The target is a bacterial endonuclease, an enzyme that cuts within a nucleic acid chain. The site in question spans a β-strand, neighboring helices and their loops, and mixes aromatic, aliphatic and charged side chains.

Target sequence: MMKHGYVYILTNKKHGTLYIGVTSDLPKRIHQHREGLIDGFTKNYGLKSLVYYEAHDDITDAIQREKQMKKWRRSWKIELIESMNPLWLDLYNGLHGFPLSRE

The binder is a nanobody, numbered sequentially along its chain, with the starting sequence: QVQLQESGGGLVQAGGSLRLSCAASGSLSRIALRGWYRQAPGKEREFVAGILSDGLPLYADSVKGRFTISRDNAKNTVYLQMNSLKPEDTAVYYCAVSILRLDPDGEKPPRPKQYWGQGTQVTVSS

Co-folded model of the target and the binder:
Amino acid sequence: MMKHGYVYILTNKKHGTLYIGVTSDLPKRIHQHREGLIDGFTKNYGLKSLVYYEAHDDITDAIQREKQMKKWRRSWKIELIESMNPLWLDLYNGLHGFPLSRE
Amino acid sequence: QVQLQESGGGLVQAGGSLRLSCAASGSLSRIALRGWYRQAPGKEREFVAGILSDGLPLYADSVKGRFTISRDNAKNTVYLQMNSLKPEDTAVYYCAVSILRLDPDGEKPPRPKQYWGQGTQVTVSS
């Protein structure tokens, strides 16, 4: 059975340190990052601001997309973020306003 | 490829309201953001409000709480309801659509392309 997947980007400030991740449950995963519940890079660098996300019908496509994006130059990641989020707003609170597609 | 048609601008007294509309036509696949920018004389164009493909609205701090962005997907139209208008809101308002164009091989990032309307004047008098 296929599950929806999301690729997302966290940062600590506009044009700050970027982290790319993938999940099947975006609101839950970002909550965990914000609460410091995930050990590693994002916790160590305080990356709690959600500045980009994209949905995929199949999580395997999201995983492949994440791998591609991790190879990109920093400038390409910034262009992608700004195409949907010119002000680098934290998108997390908006996720509660509308249901996201999931199984 | 994408054509944007704006309407709804005009002259209004401070404290009043206006509603802008932007109808889109053409190739509307892989939209990243639909929304509005504005440009006052002698200033740079600035983001006002936008709506993501999943419906999540975004607002600049200067308009949050006063402006509401919404959409009608059946009409490919985005609306900006502007309430409690101030003279500082006077500007040309531009509808914009940001579209991601995919690299066919998937090796490079999608190249964002921004499309603009012709602009509609909003003037708020004191």

All structures and outcomes here are computed predictions, and none has been confirmed by experiment.

## Variant 1: p.Ser98His

Variant p.Ser98His behaves in the model as a binder equivalent to the starting design. In CDR3, histidine keeps serine's hydrogen bond to the backbone of target Ser83, which may explain the tolerance, although binder Ala32 and Leu33 lose their packing on target Met84.

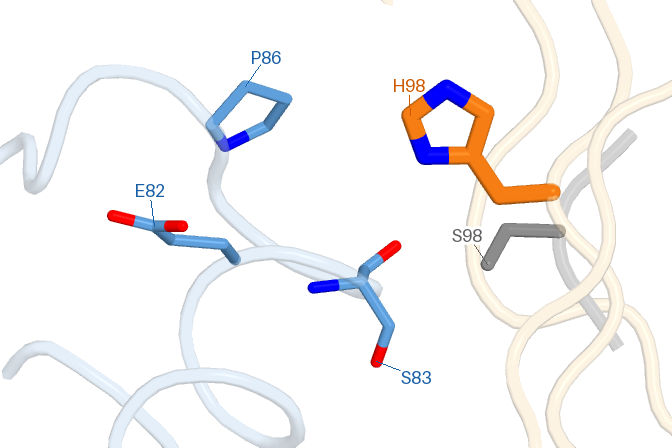
The p.Ser98His swap near target Glu82, Ser83 and Pro86, with the old side chain gray, the new one orange and target residues blue. Only one of the repeated predictions is pictured each time, with dashes for its possible hydrogen bonds; a bond that most other predictions lack is treated as absent in the text.

## Variant 2: p.Ala32Leu

With p.Ala32Leu in place, the binder is predicted to outbind the starting design, and the swap is kept. This CDR1 alanine reaches only target Met84, whereas leucine also packs against Tyr52 and Ser83, probably filling space that a methyl group leaves empty. Binder Arg30 gains a hydrogen bond to the backbone of target Ala55, and packing extends at binder Leu56 and Ser98.

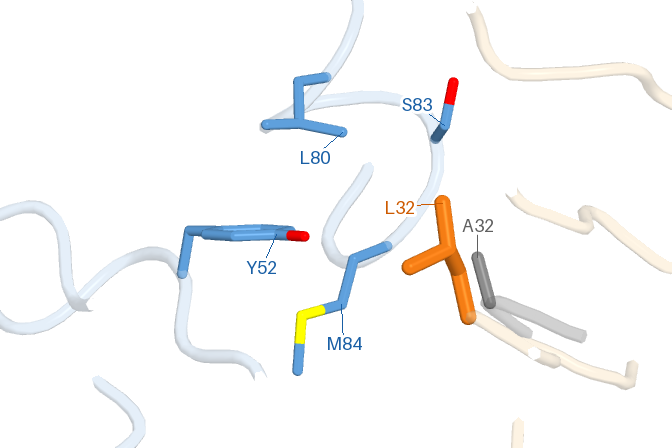
The p.Ala32Leu swap with target Tyr52, Leu80, Ser83 and Met84.

## Variant 3: p.Leu58Lys

The modelled complex bearing p.Leu58Lys is likely far looser than with the running best. Lysine still lies against target Leu89, as this CDR2 leucine does, but brings a charge to a nonpolar surface. The disturbance seems to spread: binder Leu52 and Asp54 stop packing on target Tyr53, and binder Leu56 leaves target Leu91.

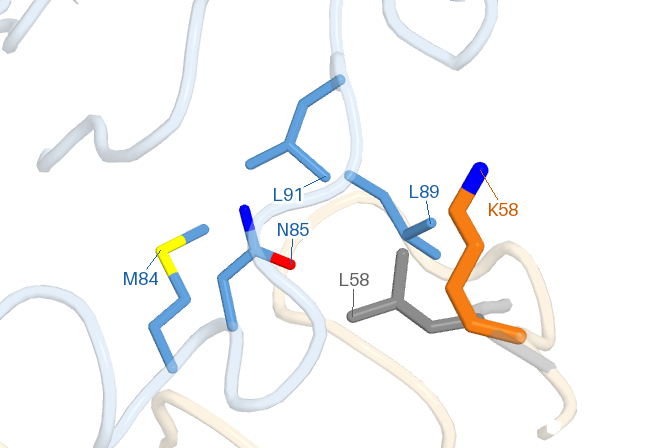
The p.Leu58Lys swap with target Met84, Asn85, Leu89 and Leu91.

## Variant 4: p.Leu56Met

Incorporating p.Leu56Met is predicted to boost affinity, and the swap is carried forward. In CDR2, leucine touches target Leu91 and Gly94, and methionine adds Tyr53 and Leu95. The longer, unbranched chain apparently follows this surface better, even though the hydrogen bond from binder Arg30 to target Ala55 lapses.

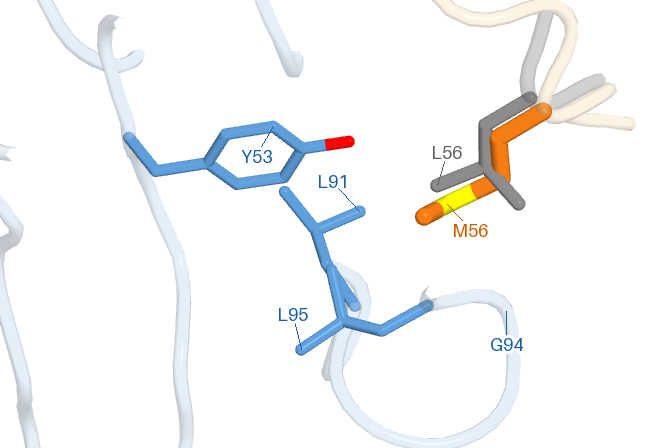
The p.Leu56Met swap with target Tyr53, Leu91, Gly94 and Leu95.

## Variant 5: p.Leu52Ser

Variant p.Leu52Ser behaves in the model as a compromised binder. This CDR2 leucine rests against target Tyr53 and Met84, which serine only grazes. The small polar side chain presumably leaves their hydrophobic surfaces poorly covered.

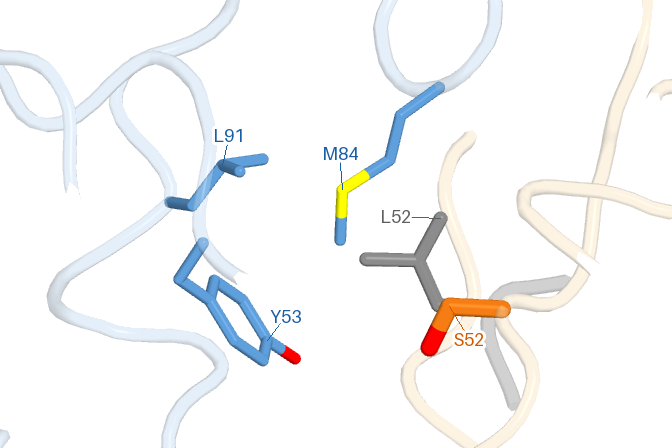
The p.Leu52Ser swap with target Tyr53, Met84 and Leu91.

## Variant 6: p.Arg30Pro and p.Pro110Asp

With p.Arg30Pro and p.Pro110Asp in place, the binder is predicted to match the running best, so neither is kept. In CDR3, Asp110 retains proline's contact with target Trp72 and adds packing and a salt bridge with Arg65. In CDR1, Pro30 gives up arginine's faint contact with target Ala55 and His56, and binder Leu32 slips off target Tyr52. Gains and losses may cancel.

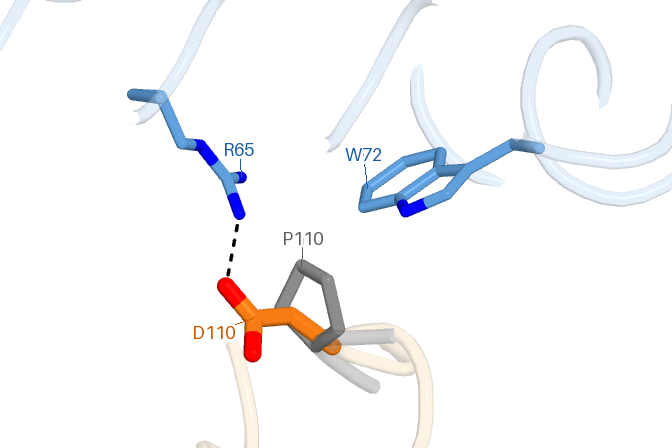
The p.Pro110Asp swap with target Arg65 and Trp72.

## Variant 7: p.Gly106Pro

The modelled complex bearing p.Gly106Pro is likely no different in strength from the running best. Both residues merely brush target Gln68, and this part of CDR3 seems to accept a more constrained backbone.

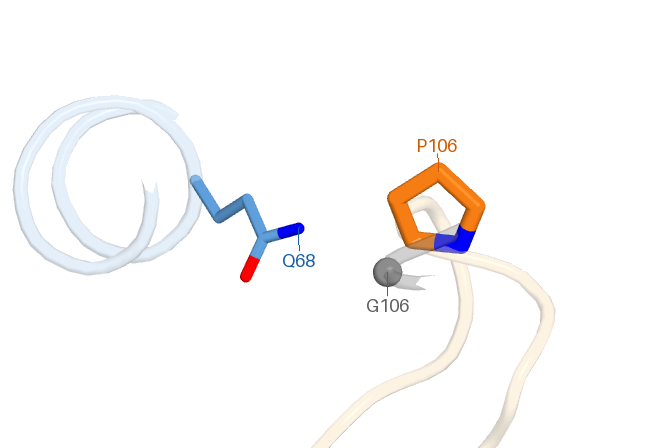
The p.Gly106Pro swap beside target Gln68.

## Variant 8: p.Leu100Ile

Incorporating p.Leu100Ile is not expected to alter affinity. This CDR3 leucine lies loosely near target Tyr52, Glu54, Arg65 and Leu80, and isoleucine skims only Arg65 and Leu80. With so little close packing, moving the branch point probably matters little.

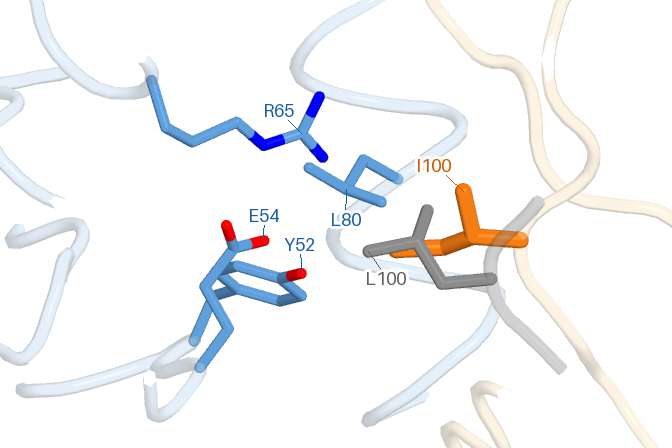
The p.Leu100Ile swap with target Tyr52, Glu54, Arg65 and Leu80.

## Variant 9: p.Leu102Phe and p.Pro109Gly

The variant combining p.Leu102Phe and p.Pro109Gly behaves in the model as an improved binder, and both CDR3 swaps are kept. Each actually gives up contact: Phe102 loses leucine's light touch on target Arg65, and Gly109 trades proline's packing on target Trp72 and Trp76 for glancing contact with Arg65, Gln68 and Trp72.

The benefit may come from the loop resettling. Binder Lys108 now hydrogen-bonds through its backbone to target Trp72 and packs on Trp76, while binder Arg30 regains its bond to target Ala55. Neither swap can be credited alone.

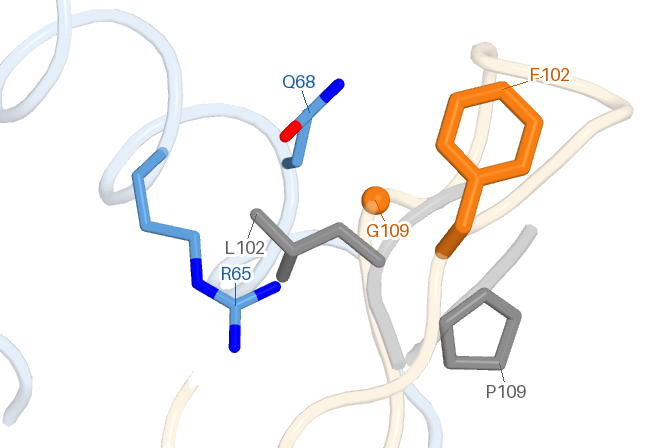
The p.Pro109Gly and p.Leu102Phe swaps with target Arg65 and Gln68, the old binder overlaid on the new pose.

## Variant 10: p.Leu32Thr and p.Leu33Ile

With p.Leu32Thr and p.Leu33Ile in place, the binder is predicted to underperform the running best. Both CDR1 positions still touch target Met84, but Thr32 exchanges packing on target Tyr52 and Ser83 for a hydrogen bond to the Ser83 backbone, and Ile33 misses target Pro86. Binder Arg30 also loses its hydrogen bond. The β-branched pair seems to cover this patch less well, and new packing of binder Leu58 on target Leu91 does not compensate.

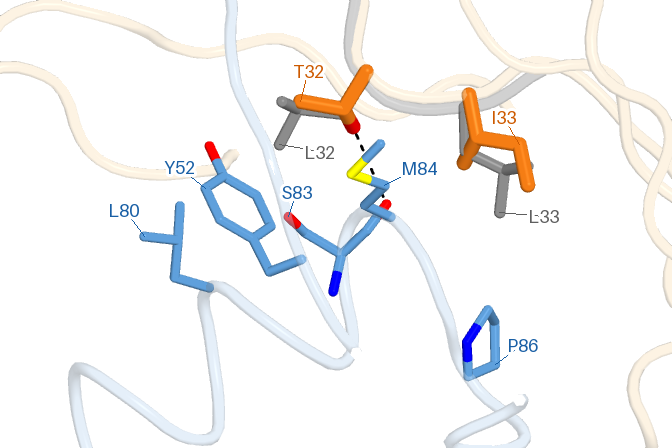
The p.Leu32Thr and p.Leu33Ile swaps with target Tyr52, Leu80, Ser83, Met84 and Pro86.

## Variant 11: p.Gly106Ala

The modelled complex bearing p.Gly106Ala is likely as tight as with the running best. Binder Gly106 now hydrogen-bonds to target Gln68 through its backbone, and alanine does the same, so the added methyl appears incidental.

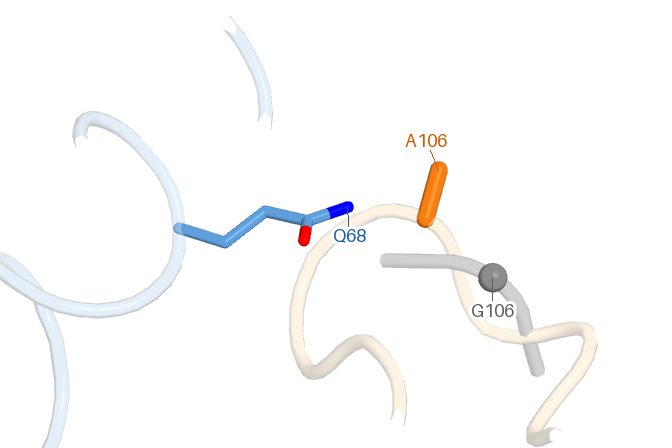
The p.Gly106Ala swap beside target Gln68.

## Variant 12: p.Leu33Phe and p.Ser98Gly

Incorporating p.Leu33Phe and p.Ser98Gly is predicted to reduce affinity sharply. Phe33 keeps target Met84 but loses Pro86, which binder Tyr37 picks up. Gly98 lacks serine's hydrogen bond and packing at target Ser83, and binder Leu32 comes away from target Ser83 and Met84. The bulky ring, the missing hydroxyl or both may unseat this cluster.

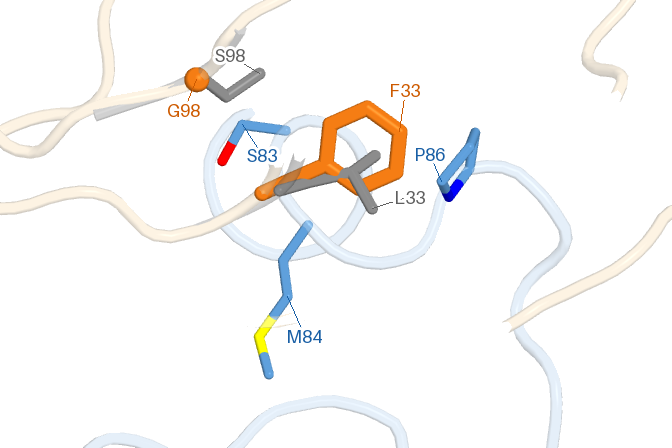
The p.Leu33Phe and p.Ser98Gly swaps with target Ser83, Met84 and Pro86.

## Variant 13: p.Gly55Thr and p.Lys108Leu

The variant combining p.Gly55Thr and p.Lys108Leu behaves in the model as a compromised binder. In CDR2, threonine grazes target Tyr53 where glycine has no lasting contact. In CDR3, residue 108 moves its packing and backbone hydrogen bond from target Trp76 and Trp72 to Arg65. Although new contacts form elsewhere, binder Asp54 loses its hydrogen bond and packing with target Tyr53, and binder Leu58 leaves target Leu89. These CDR2 losses may explain the decline, but either swap could cause them.

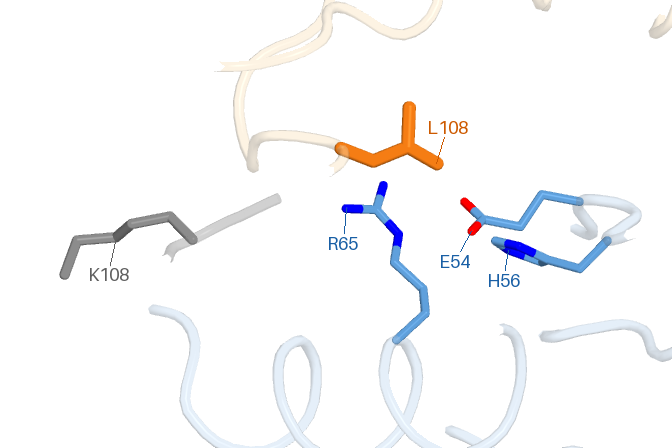
The p.Lys108Leu swap with target Glu54, His56 and Arg65, the old binder overlaid on the new pose.

## Variant 14: p.Arg30Ile and p.Leu100Phe

With p.Arg30Ile and p.Leu100Phe in place, the binder is predicted to underperform the running best. Ile30 cannot reproduce arginine's hydrogen bond to target Ala55, and Phe100 turns leucine's loose contacts into a mere brush with target Arg65. Binder Pro110 displaces Lys108 at the target's tryptophans, and binder Leu32 loses target Tyr52. The added hydrophobic surface apparently finds no close fit.

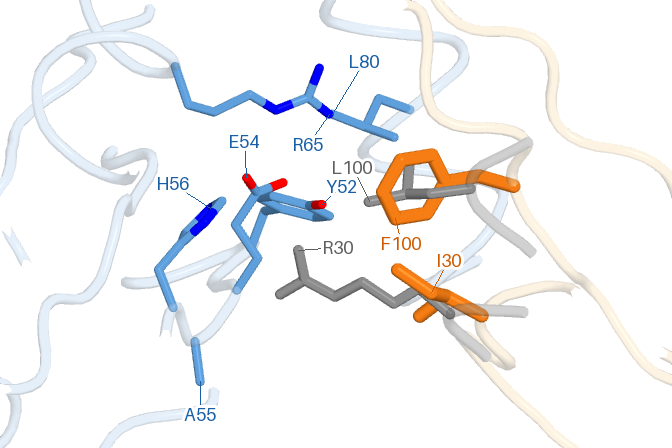
The p.Leu100Phe and p.Arg30Ile swaps with target Tyr52, Glu54, Ala55, His56, Arg65 and Leu80.

## Variant 15: p.Tyr59His

The modelled complex bearing p.Tyr59His is likely no different in strength from the running best. This CDR2 tyrosine scarcely reaches target Leu87, and histidine is similarly distant from Leu87 and Leu89, suggesting a peripheral position.

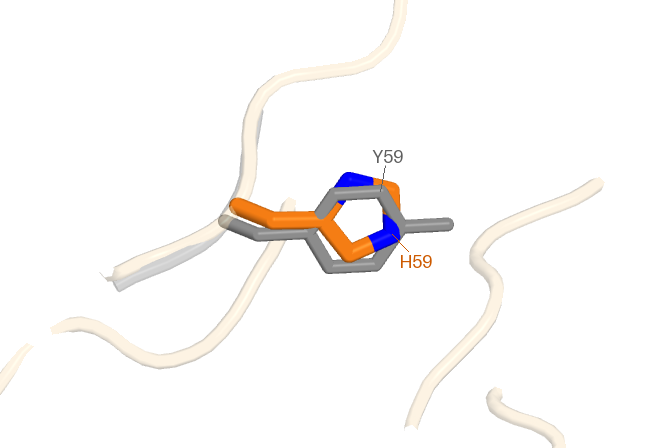
The p.Tyr59His swap, with no target residue near enough to draw.

## Variant 16: p.Met56Gln and p.Lys108Gly

Incorporating p.Met56Gln and p.Lys108Gly is not expected to alter affinity, and neither is kept. Gln56 gives up methionine's packing on target Tyr53, Leu91 and Leu95, but stays against Gly94 and hydrogen-bonds to its backbone, while binder Leu52 takes up target Leu91. Gly108 loses target Trp76 yet keeps the backbone bond to Trp72, and binder Gly106 loses its bond to target Gln68. The new contacts may offset these losses.

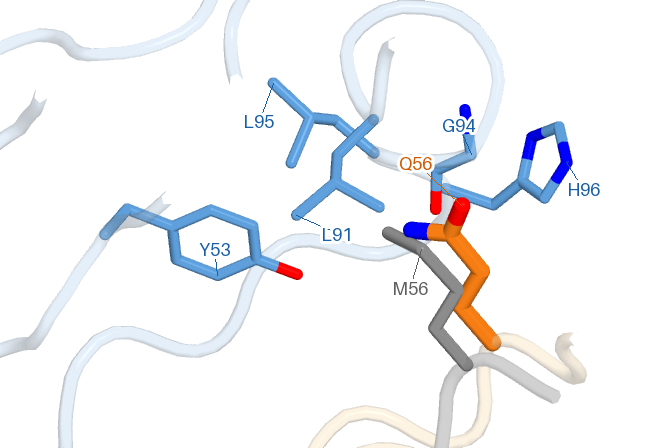
The p.Met56Gln swap with target Tyr53, Leu91, Gly94, Leu95 and His96.

## Variant 17: p.Gly109Gln

Variant p.Gly109Gln behaves in the model as a binder equivalent to the running best and is not kept. Where glycine makes only glancing contact, glutamine packs on target Gln68 and hydrogen-bonds to Trp72. Binder Gly106 and Lys108 lose their bonds to those same residues, and Lys108 leaves target Trp76, so one arrangement seems simply to replace another.

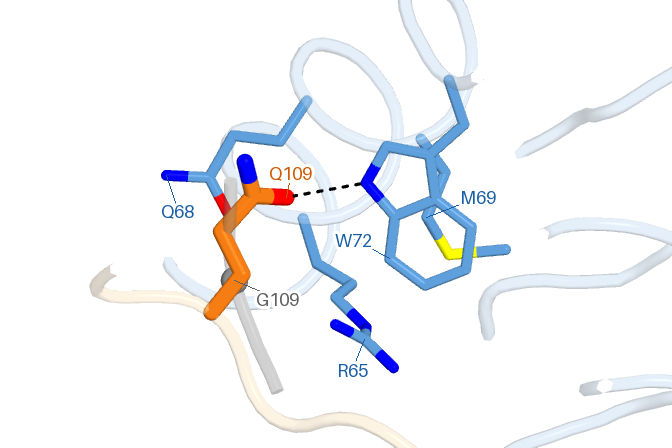
The p.Gly109Gln swap with target Arg65, Gln68, Met69 and Trp72.

## What the target favors

The best design is variant 9, carrying p.Ala32Leu, p.Leu56Met, p.Leu102Phe and p.Pro109Gly. It is predicted to bind far better than the start, and its interface is modelled with confidence.

Final sequence: QVQLQESGGGLVQAGGSLRLSCAASGSLSRILLRGWYRQAPGKEREFVAGILSDGMPLYADSVKGRFTISRDNAKNTVYLQMNSLKPEDTAVYYCAVSILRFDPDGEKGPRPKQYWGQGTQVTVSS

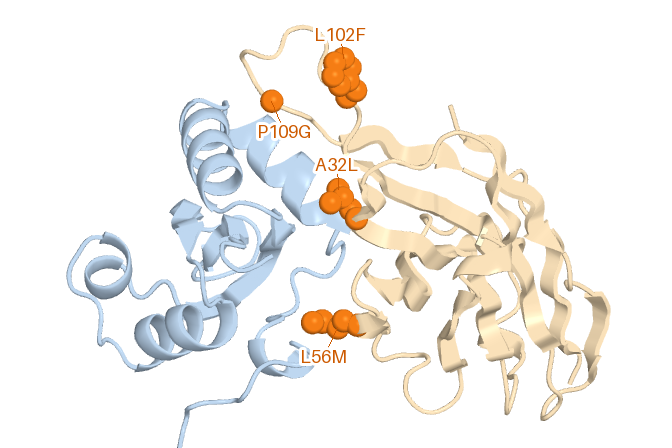
The final complex, with the target pale blue, the binder pale orange and side chains that differ from the start as orange spheres.

The predictions favor close aliphatic packing around target Tyr52, Tyr53 and Met84 and along the stretch from Pro86 to Leu95. This means leucine at binder positions 32, 33, 52 and 58, with framework Phe47 against target Pro86 and Leu87. Binder position 56 suits a long, unbranched side chain: methionine, or glutamine in the pairing tried. Binder Asp54 hydrogen-bonds to target Tyr53, and serine or histidine at binder position 98 to the backbone of target Ser83.

The rest of CDR3 appears more adaptable. It makes backbone hydrogen bonds to target Arg65, Gln68 and Trp72, while binder Arg111 lies against both target tryptophans and forms a salt bridge with Glu79, and binder Pro112 packs alongside. Phe102 with glycine or glutamine at binder position 109 is favored, and positions 59 and 106 tolerate the swaps tried.

The predictions argue against lysine at binder position 58, serine at 52, and the pairs Thr32 with Ile33, Phe33 with Gly98, Thr55 with Leu108, and Ile30 with Phe100. A new polar contact brings no predicted gain in these variants when it costs existing packing.